Scientist: The target is a bacterial DUF86 domain-containing protein: MNQKDKTILIKIMDYCLEIKDTHNFFKQNKELFTNEKNGFIYRNSITMPILQIGELSKMLSIEFLNEYTKIPWKMIMRMRDIVAHHYGSLDYEIVWNTSVSDIPELYQGIEEILKE

The starting design is a 65-residue minibinder: QSKEAIREELEEMLEEAEEMEEAVEAAAEAAGDDDDDAVGIFKLAFMFINAVKQQVQHLLRQLDQ

The two are predicted to dock like this:
Amino acid sequence: MNQKDKTILIKIMDYCLEIKDTHNFFKQNKELFTNEKNGFIYRNSITMPILQIGELSKMLSIEFLNEYTKIPWKMIMRMRDIVAHHYGSLDYEIVWNTSVSDIPELYQGIEEILKE
Amino acid sequence: QSKEAIREELEEMLEEAEEMEEAVEAAAEAAGDDDDDAVGIFKLAFMFINAVKQQVQHLLRQLDQ
Repeated sequence: MNQKDKTILIKIMDYCLEIKDTHNFFKQNKELFTNEKNGFIYRNSITMPILQIGELSKMLSIEFLNEYTKIPWKMIMRMRDIVAHHYGSLDYEIVWNTSVSDIPELYQGIEEILKE
Repeated sequence: QSKEAIREELEEMLEEAEEMEEAVEAAAEAAGDDDDDAVGIFKLAFMFINAVKQQVQHLLRQLDQ
């Protein structure tokens, strides 16, 4: 794994932690997150880091992506495309589940890669 | 930009997610019968595949509105 890929992975992990910190700040209040009128700050603060994770994933070398196939890098990149192209139409129940369940698992998977 | 172009983009994403799902399912089945190990090895892939599929299906339904 080259130094550029390692730097990218560390940045992805930082965004995963930002999502965790955001949930802590809002006390993981799902009712607020899904509130159409008052939830937009919480939703935007979760959704933007998810976009950034997918954007950074597109910068990983082809050699890295071919070696570390147990992380679904293509699907993570497609999440960025969905957020960027269809922001006004997202189903935030799905964004919520991604942010509370999938993102911590991604963090852990990257942590294991960096231990090697 | 057009409704047809958006549909094509979304259908391509759905096809990609379905193809990865089939590959992950085959790999998990080949890894053996230990459900914890198989789920743990490919859990992350299934979670992100499912997230993408659900959003794309949601967006396709809205497009048909």

Where do they meet?

Colleague: Two binder helices cover a largely helical patch of the target, spanning residues 69 to 106, so any lower number belongs to the binder. Hydrophobic residues such as Pro72, Met75, Met79 and Ile82 lie among charged ones, including Arg78, Asp102 and Glu105. All structures and outcomes here are computed, with none measured experimentally.

Scientist: What happens with A51E+V52L?

Colleague: That step is predicted to be deleterious. On the second helix, Leu52 keeps valine's contacts with the target's Met75 and Arg78 and adds Ile82, which Gln55 loses. Ala51 only grazed the target, while Glu51 rests on Ile94 and brings negative charge near Asp102. Repulsion or crowding could be responsible.

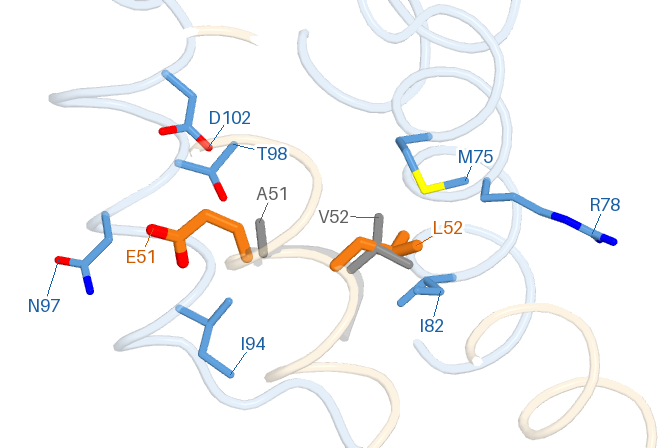
A51E+V52L near Met75, Arg78, Ile82, Ile94 and Asp102, with old side chains gray, new ones orange and target residues blue. Throughout, dashed lines are the polar contacts of just the one model drawn; the text follows the consensus of the predictions, so the two can differ.

Scientist: And I41K?

Colleague: It is predicted to be beneficial and enters the working design. Both side chains lie against Lys70 in a target loop, so the contacts don't explain the gain.

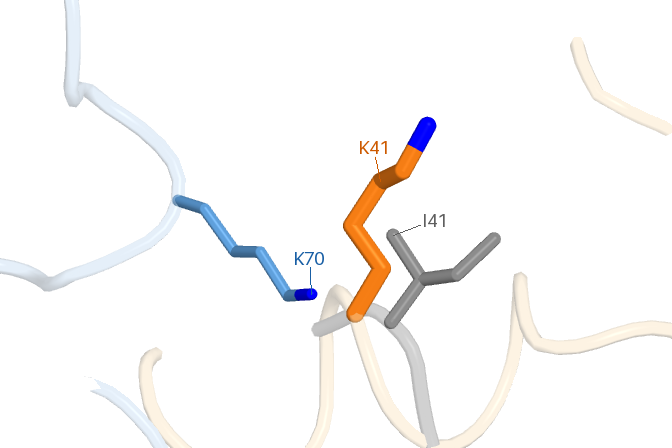
I41K beside the target's Lys70.

Scientist: How does M13D+K43I fare?

Colleague: The pair is predicted to be strongly deleterious. On the first helix, Asp13 forms a salt bridge with the target's Arg78 but gives up methionine's packing against Asp81 and Ile82. Ile43 loses lysine's salt bridge to Glu105, and Glu9 loses its hydrogen bond to His86. One new charge pair apparently cannot cover those losses.

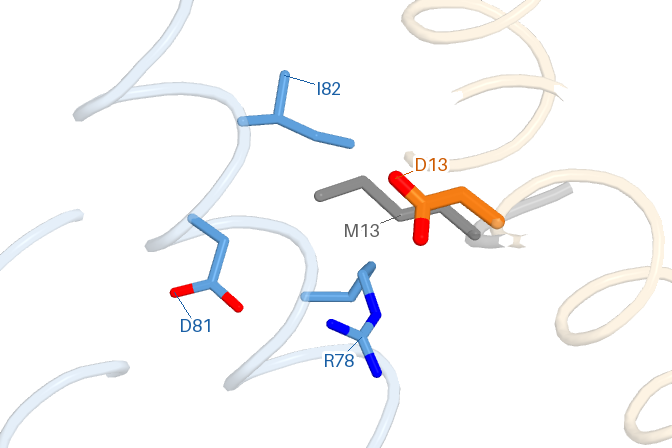
M13D with the target's Arg78, Asp81 and Ile82.

Scientist: What about A17Y+Q54W?

Colleague: This too is predicted to be strongly deleterious. Ala17 sat against the target's Met75, which tyrosine only brushes, and Trp54 meets Ile94 just as glutamine did. Leu44 loses Pro72, and the Glu9 bond to His86 goes. The bulky rings may disturb how the helices sit.

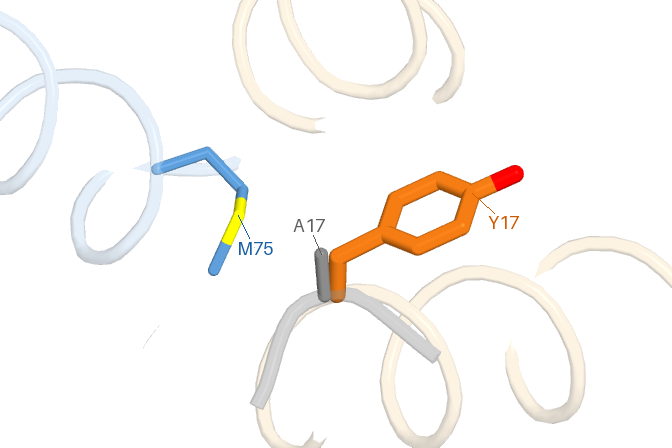
A17Y beside the target's Met75.

Scientist: Does M20E+V56T change anything?

Colleague: It is predicted to be neutral, so the working design stands. Glu20 keeps methionine's contact with the target's Met75 but loses Pro72, while Thr56 settles against Ile82, which valine scarcely reached. Gains and losses may cancel.

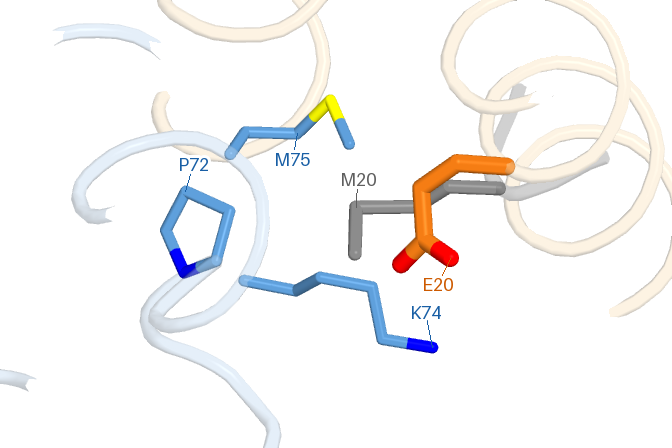
M20E with the target's Pro72, Lys74 and Met75.

Scientist: What does A45R+F48W do?

Colleague: It is predicted to be beneficial, and both edits are kept. Arg45 retains alanine's contact with the target's Pro72 and reaches Lys70, which Lys41 now leaves. Trp48 keeps phenylalanine's Pro72, Ile76, Met79 and Asp102 contacts, exchanging Leu106 for Thr98 and Ile103. Val52 and Gln55 also gain Met79. The larger ring plausibly fills this mostly hydrophobic pocket better, though the credit cannot be divided.

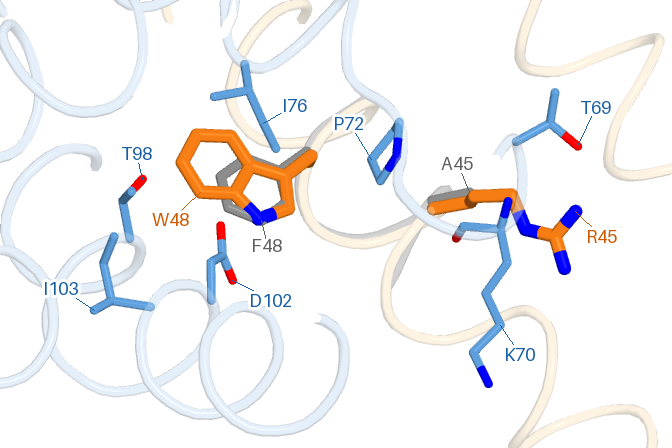
A45R+F48W among the target's Lys70, Pro72, Ile76, Thr98, Asp102 and Ile103.

Scientist: And M13I+Q55L?

Colleague: Together they are predicted to be neutral, and neither is adopted. Ile13 touches the target's Arg78 and Ile82 as methionine did, and Glu12 gains a salt bridge to Arg78. Leu55 preserves packing on Met79, Ile82 and Ile94 but cannot make glutamine's hydrogen bond to the Asp91 backbone. That bond may be dispensable, or its loss offset.

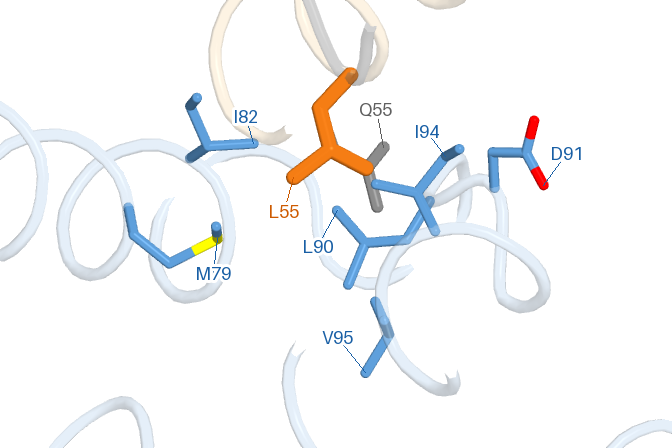
Q55L with the target's Met79, Ile82, Asp91 and Ile94.

Scientist: How about L10T+W48K?

Colleague: That step is predicted to be strongly deleterious. The model cannot place the binder reliably, so there are no new contacts to read. Leu10 had rested on the target's His86, and Trp48 had filled the pocket around Ile76 and Ile103. Putting a charge in that pocket is a likely cause, though shortening residue 10 may contribute.

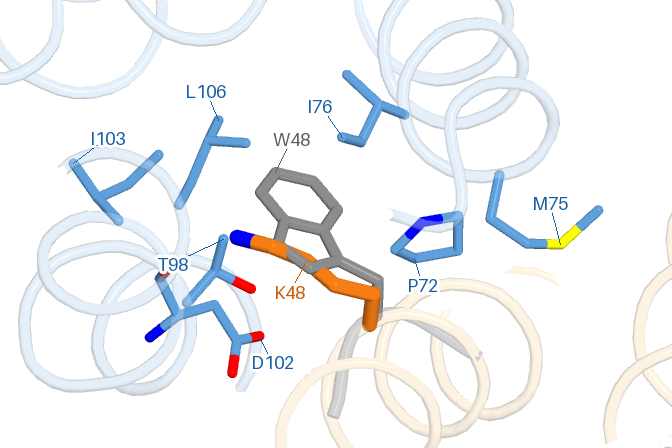
W48K with the target's Pro72, Met75, Ile76 and Ile103.

Scientist: What comes of K43L+L59T?

Colleague: The edits are predicted to be strongly deleterious. Leu43 loses lysine's packing and salt bridge with the target's Glu105, and Met47 lets go of Glu105 too. Thr59 stays on His86 and replaces leucine's packing on Ser89 with a hydrogen bond. Both hydrophobic replacements of Lys43 accompany large predicted losses, suggesting its charge matters, but neither comes alone.

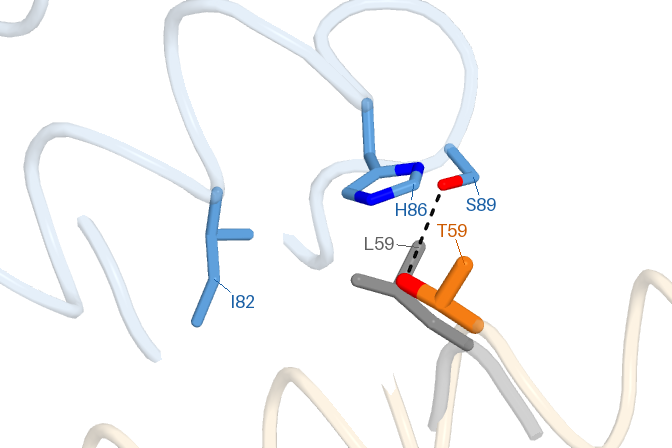
L59T with the target's Ile82, His86 and Ser89.

Scientist: What about E29A?

Colleague: It is predicted to be neutral and is not retained. Neither side chain at this first-helix position makes lasting contact with the target, which fits that result.

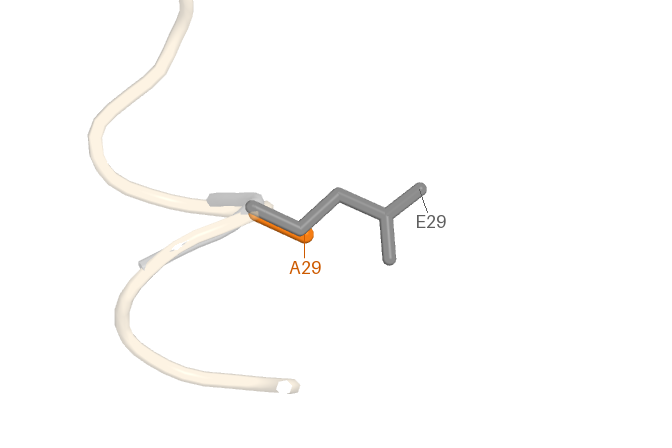
E29A, with no target residue close enough to be drawn.

Scientist: How does M13I+M47N turn out?

Colleague: It is predicted to be beneficial, and both edits join the working design. Met47 lay across the target's Ser101, Asp102 and Glu105, whereas Asn47 hydrogen-bonds to Asp102. Ile13 again keeps Arg78 and Ile82, with Glu12 bridging to Arg78. An amide seems suited to that acidic rim, but Ile13 could also contribute a benefit that Q55L masked earlier.

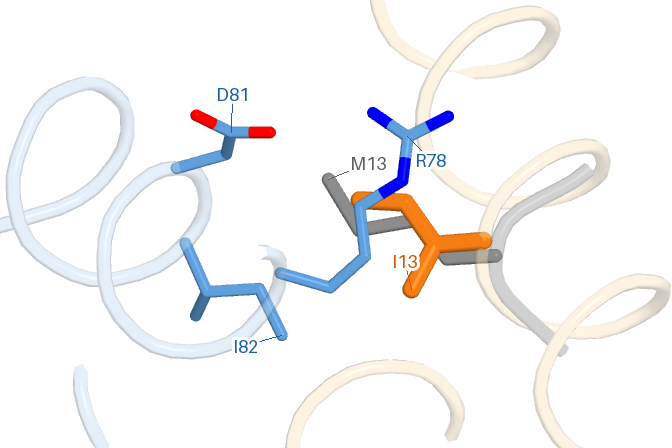
M13I with the target's Arg78, Asp81 and Ile82.

Scientist: And E9R+A17S?

Colleague: The pair is predicted to be neutral, leaving the working design unchanged. Arg9 trades glutamate's hydrogen bonds with the target's His85 and His86 for a salt bridge to Asp81. It also brings positive charge near Arg78, whose bridge to Glu12 disappears, so the effects may balance. Ser17, still small, keeps alanine's contact with Met75.

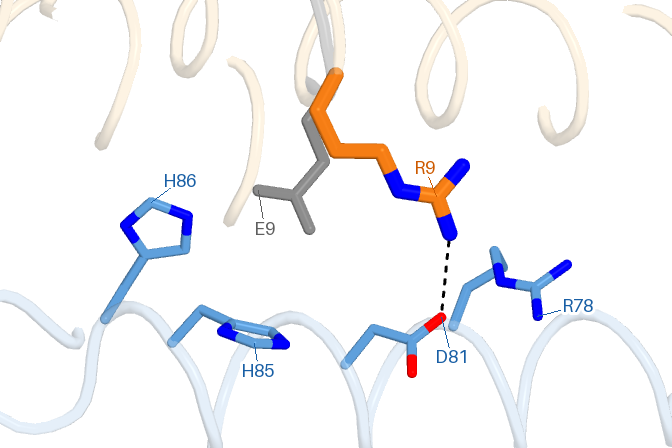
E9R with the target's Arg78, Asp81, His85 and His86.

Scientist: What does R45M do?

Colleague: It is predicted to be deleterious. Methionine lies against the target's Lys70 and Pro72 just as arginine does, so the contacts leave the loss unexplained. This single edit does show that arginine is favored over a similarly long nonpolar chain here.

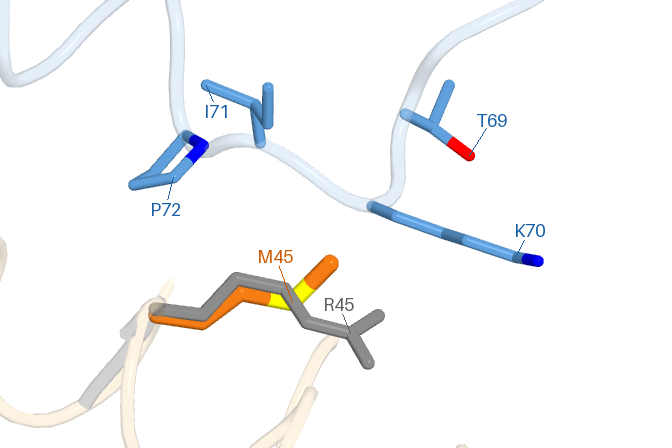
R45M beside the target's Lys70 and Pro72.

Scientist: What about N47Q+Q55M?

Colleague: That step is predicted to be neutral and is set aside. Gln47 shifts the hydrogen bond from the target's Asp102 to Ser101 while still touching Asp102. Met55 keeps Asp91 and Ile94 and adds Leu90, but loses Met79, Ile82 and the backbone bond. Both positions seem to allow some variation.

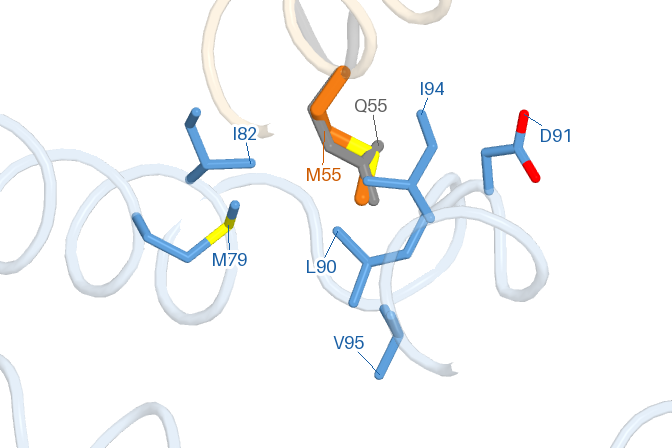
Q55M with the target's Met79, Ile82, Leu90, Asp91 and Ile94.

Scientist: Does L44M matter?

Colleague: It is predicted to be neutral, so leucine stays. Methionine covers the same target residues, Ile71, Pro72, Glu105 and Leu106, as one might expect from a hydrophobic chain of similar size.

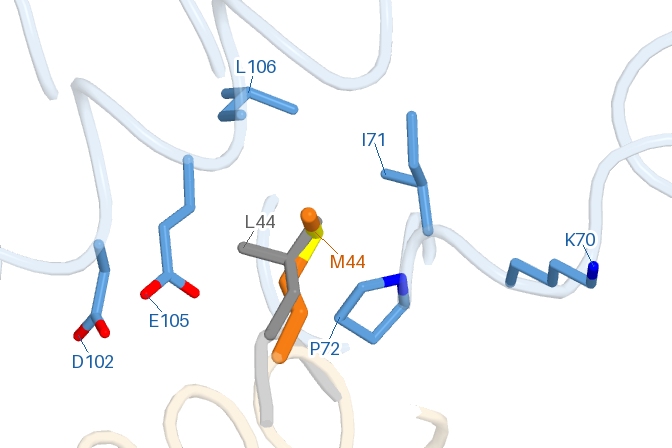
L44M with the target's Ile71, Pro72, Glu105 and Leu106.

Scientist: And L44A+V52A?

Colleague: These are predicted to be strongly deleterious. Ala44 leaves leucine's patch, only grazing the target's Glu105, and Ala52 hardly reaches Met75 and Met79, where valine packed. Asn47 loses its bond to Asp102, while Trp48 and Gln55 lose Met79. Removing this much hydrophobic bulk probably loosens the second helix's fit.

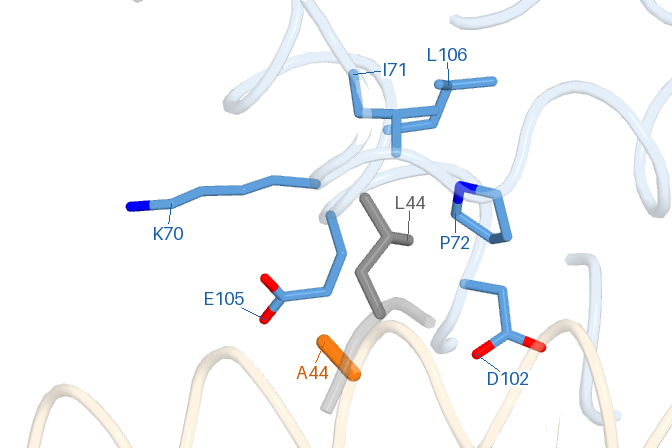
L44A with the target's Ile71, Pro72, Glu105 and Leu106.

Scientist: What happens with Q54K+Q55K?

Colleague: The step is predicted to be strongly deleterious. Lys54 keeps little of glutamine's contact with the target's Ile94. Lys55 retains Ile82 and bonds to the Ser89 backbone, but loses Met79, Asp91 and Ile94. Farther away, Leu44 loses Leu106 and Trp48 loses Ile103. Adjacent positive charges probably suit this partly hydrophobic surface poorly.

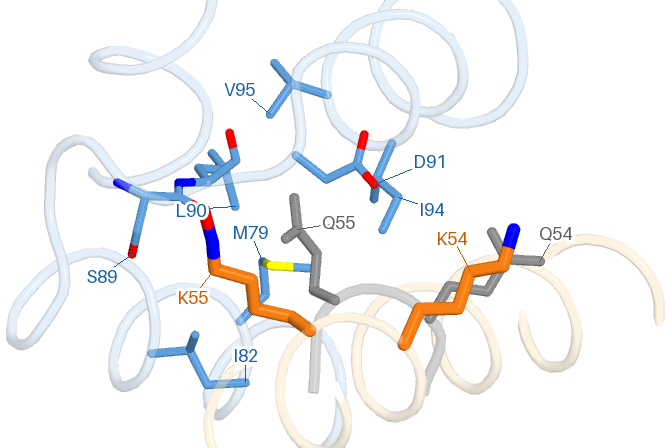
Q54K+Q55K with the target's Met79, Ile82, Ser89, Asp91 and Ile94.

Scientist: Which design comes out best overall?

Colleague: The one carrying M13I+I41K+A45R+M47N+F48W, with a confidently modelled interface and a large predicted improvement over the start: QSKEAIREELEEILEEAEEMEEAVEAAAEAAGDDDDDAVGKFKLRFNWINAVKQQVQHLLRQLDQ

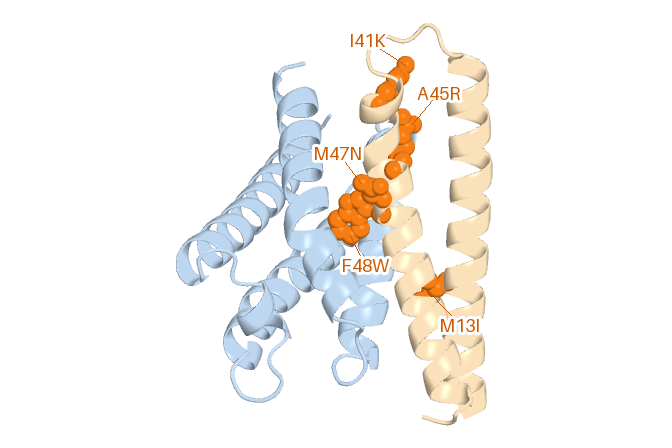
The final complex, with the target pale blue, the binder pale orange and side chains that differ from the start as orange spheres.

Scientist: So what does this target want from a binder?

Colleague: The predictions favor a hydrophobic core on the second helix: leucine or methionine at 44 against the target's Ile71, Pro72 and Leu106, tryptophan at 48 by Ile76 and Ile103, and valine at 52 on Met75 and Met79. On the first helix, they favor a hydrophobic residue at 13 near Ile82, a small one at 17 against Met75, and glutamates at 12 and 16 pairing with Arg78.

Around the core, they favor lysine at 41, arginine at 45, an amide at 47 near Asp102, and uncharged residues at 54 and 55 over Ile94. Lys43 looks worth keeping, although its Glu105 salt bridge is absent from the final model.

They disfavor shrinking 44 and 52 together, lysine at 48 or at both 54 and 55, acids at 13 or 51, and large rings at 17 and 54. Those warnings all come from paired edits, so the blame on any one position remains an inference.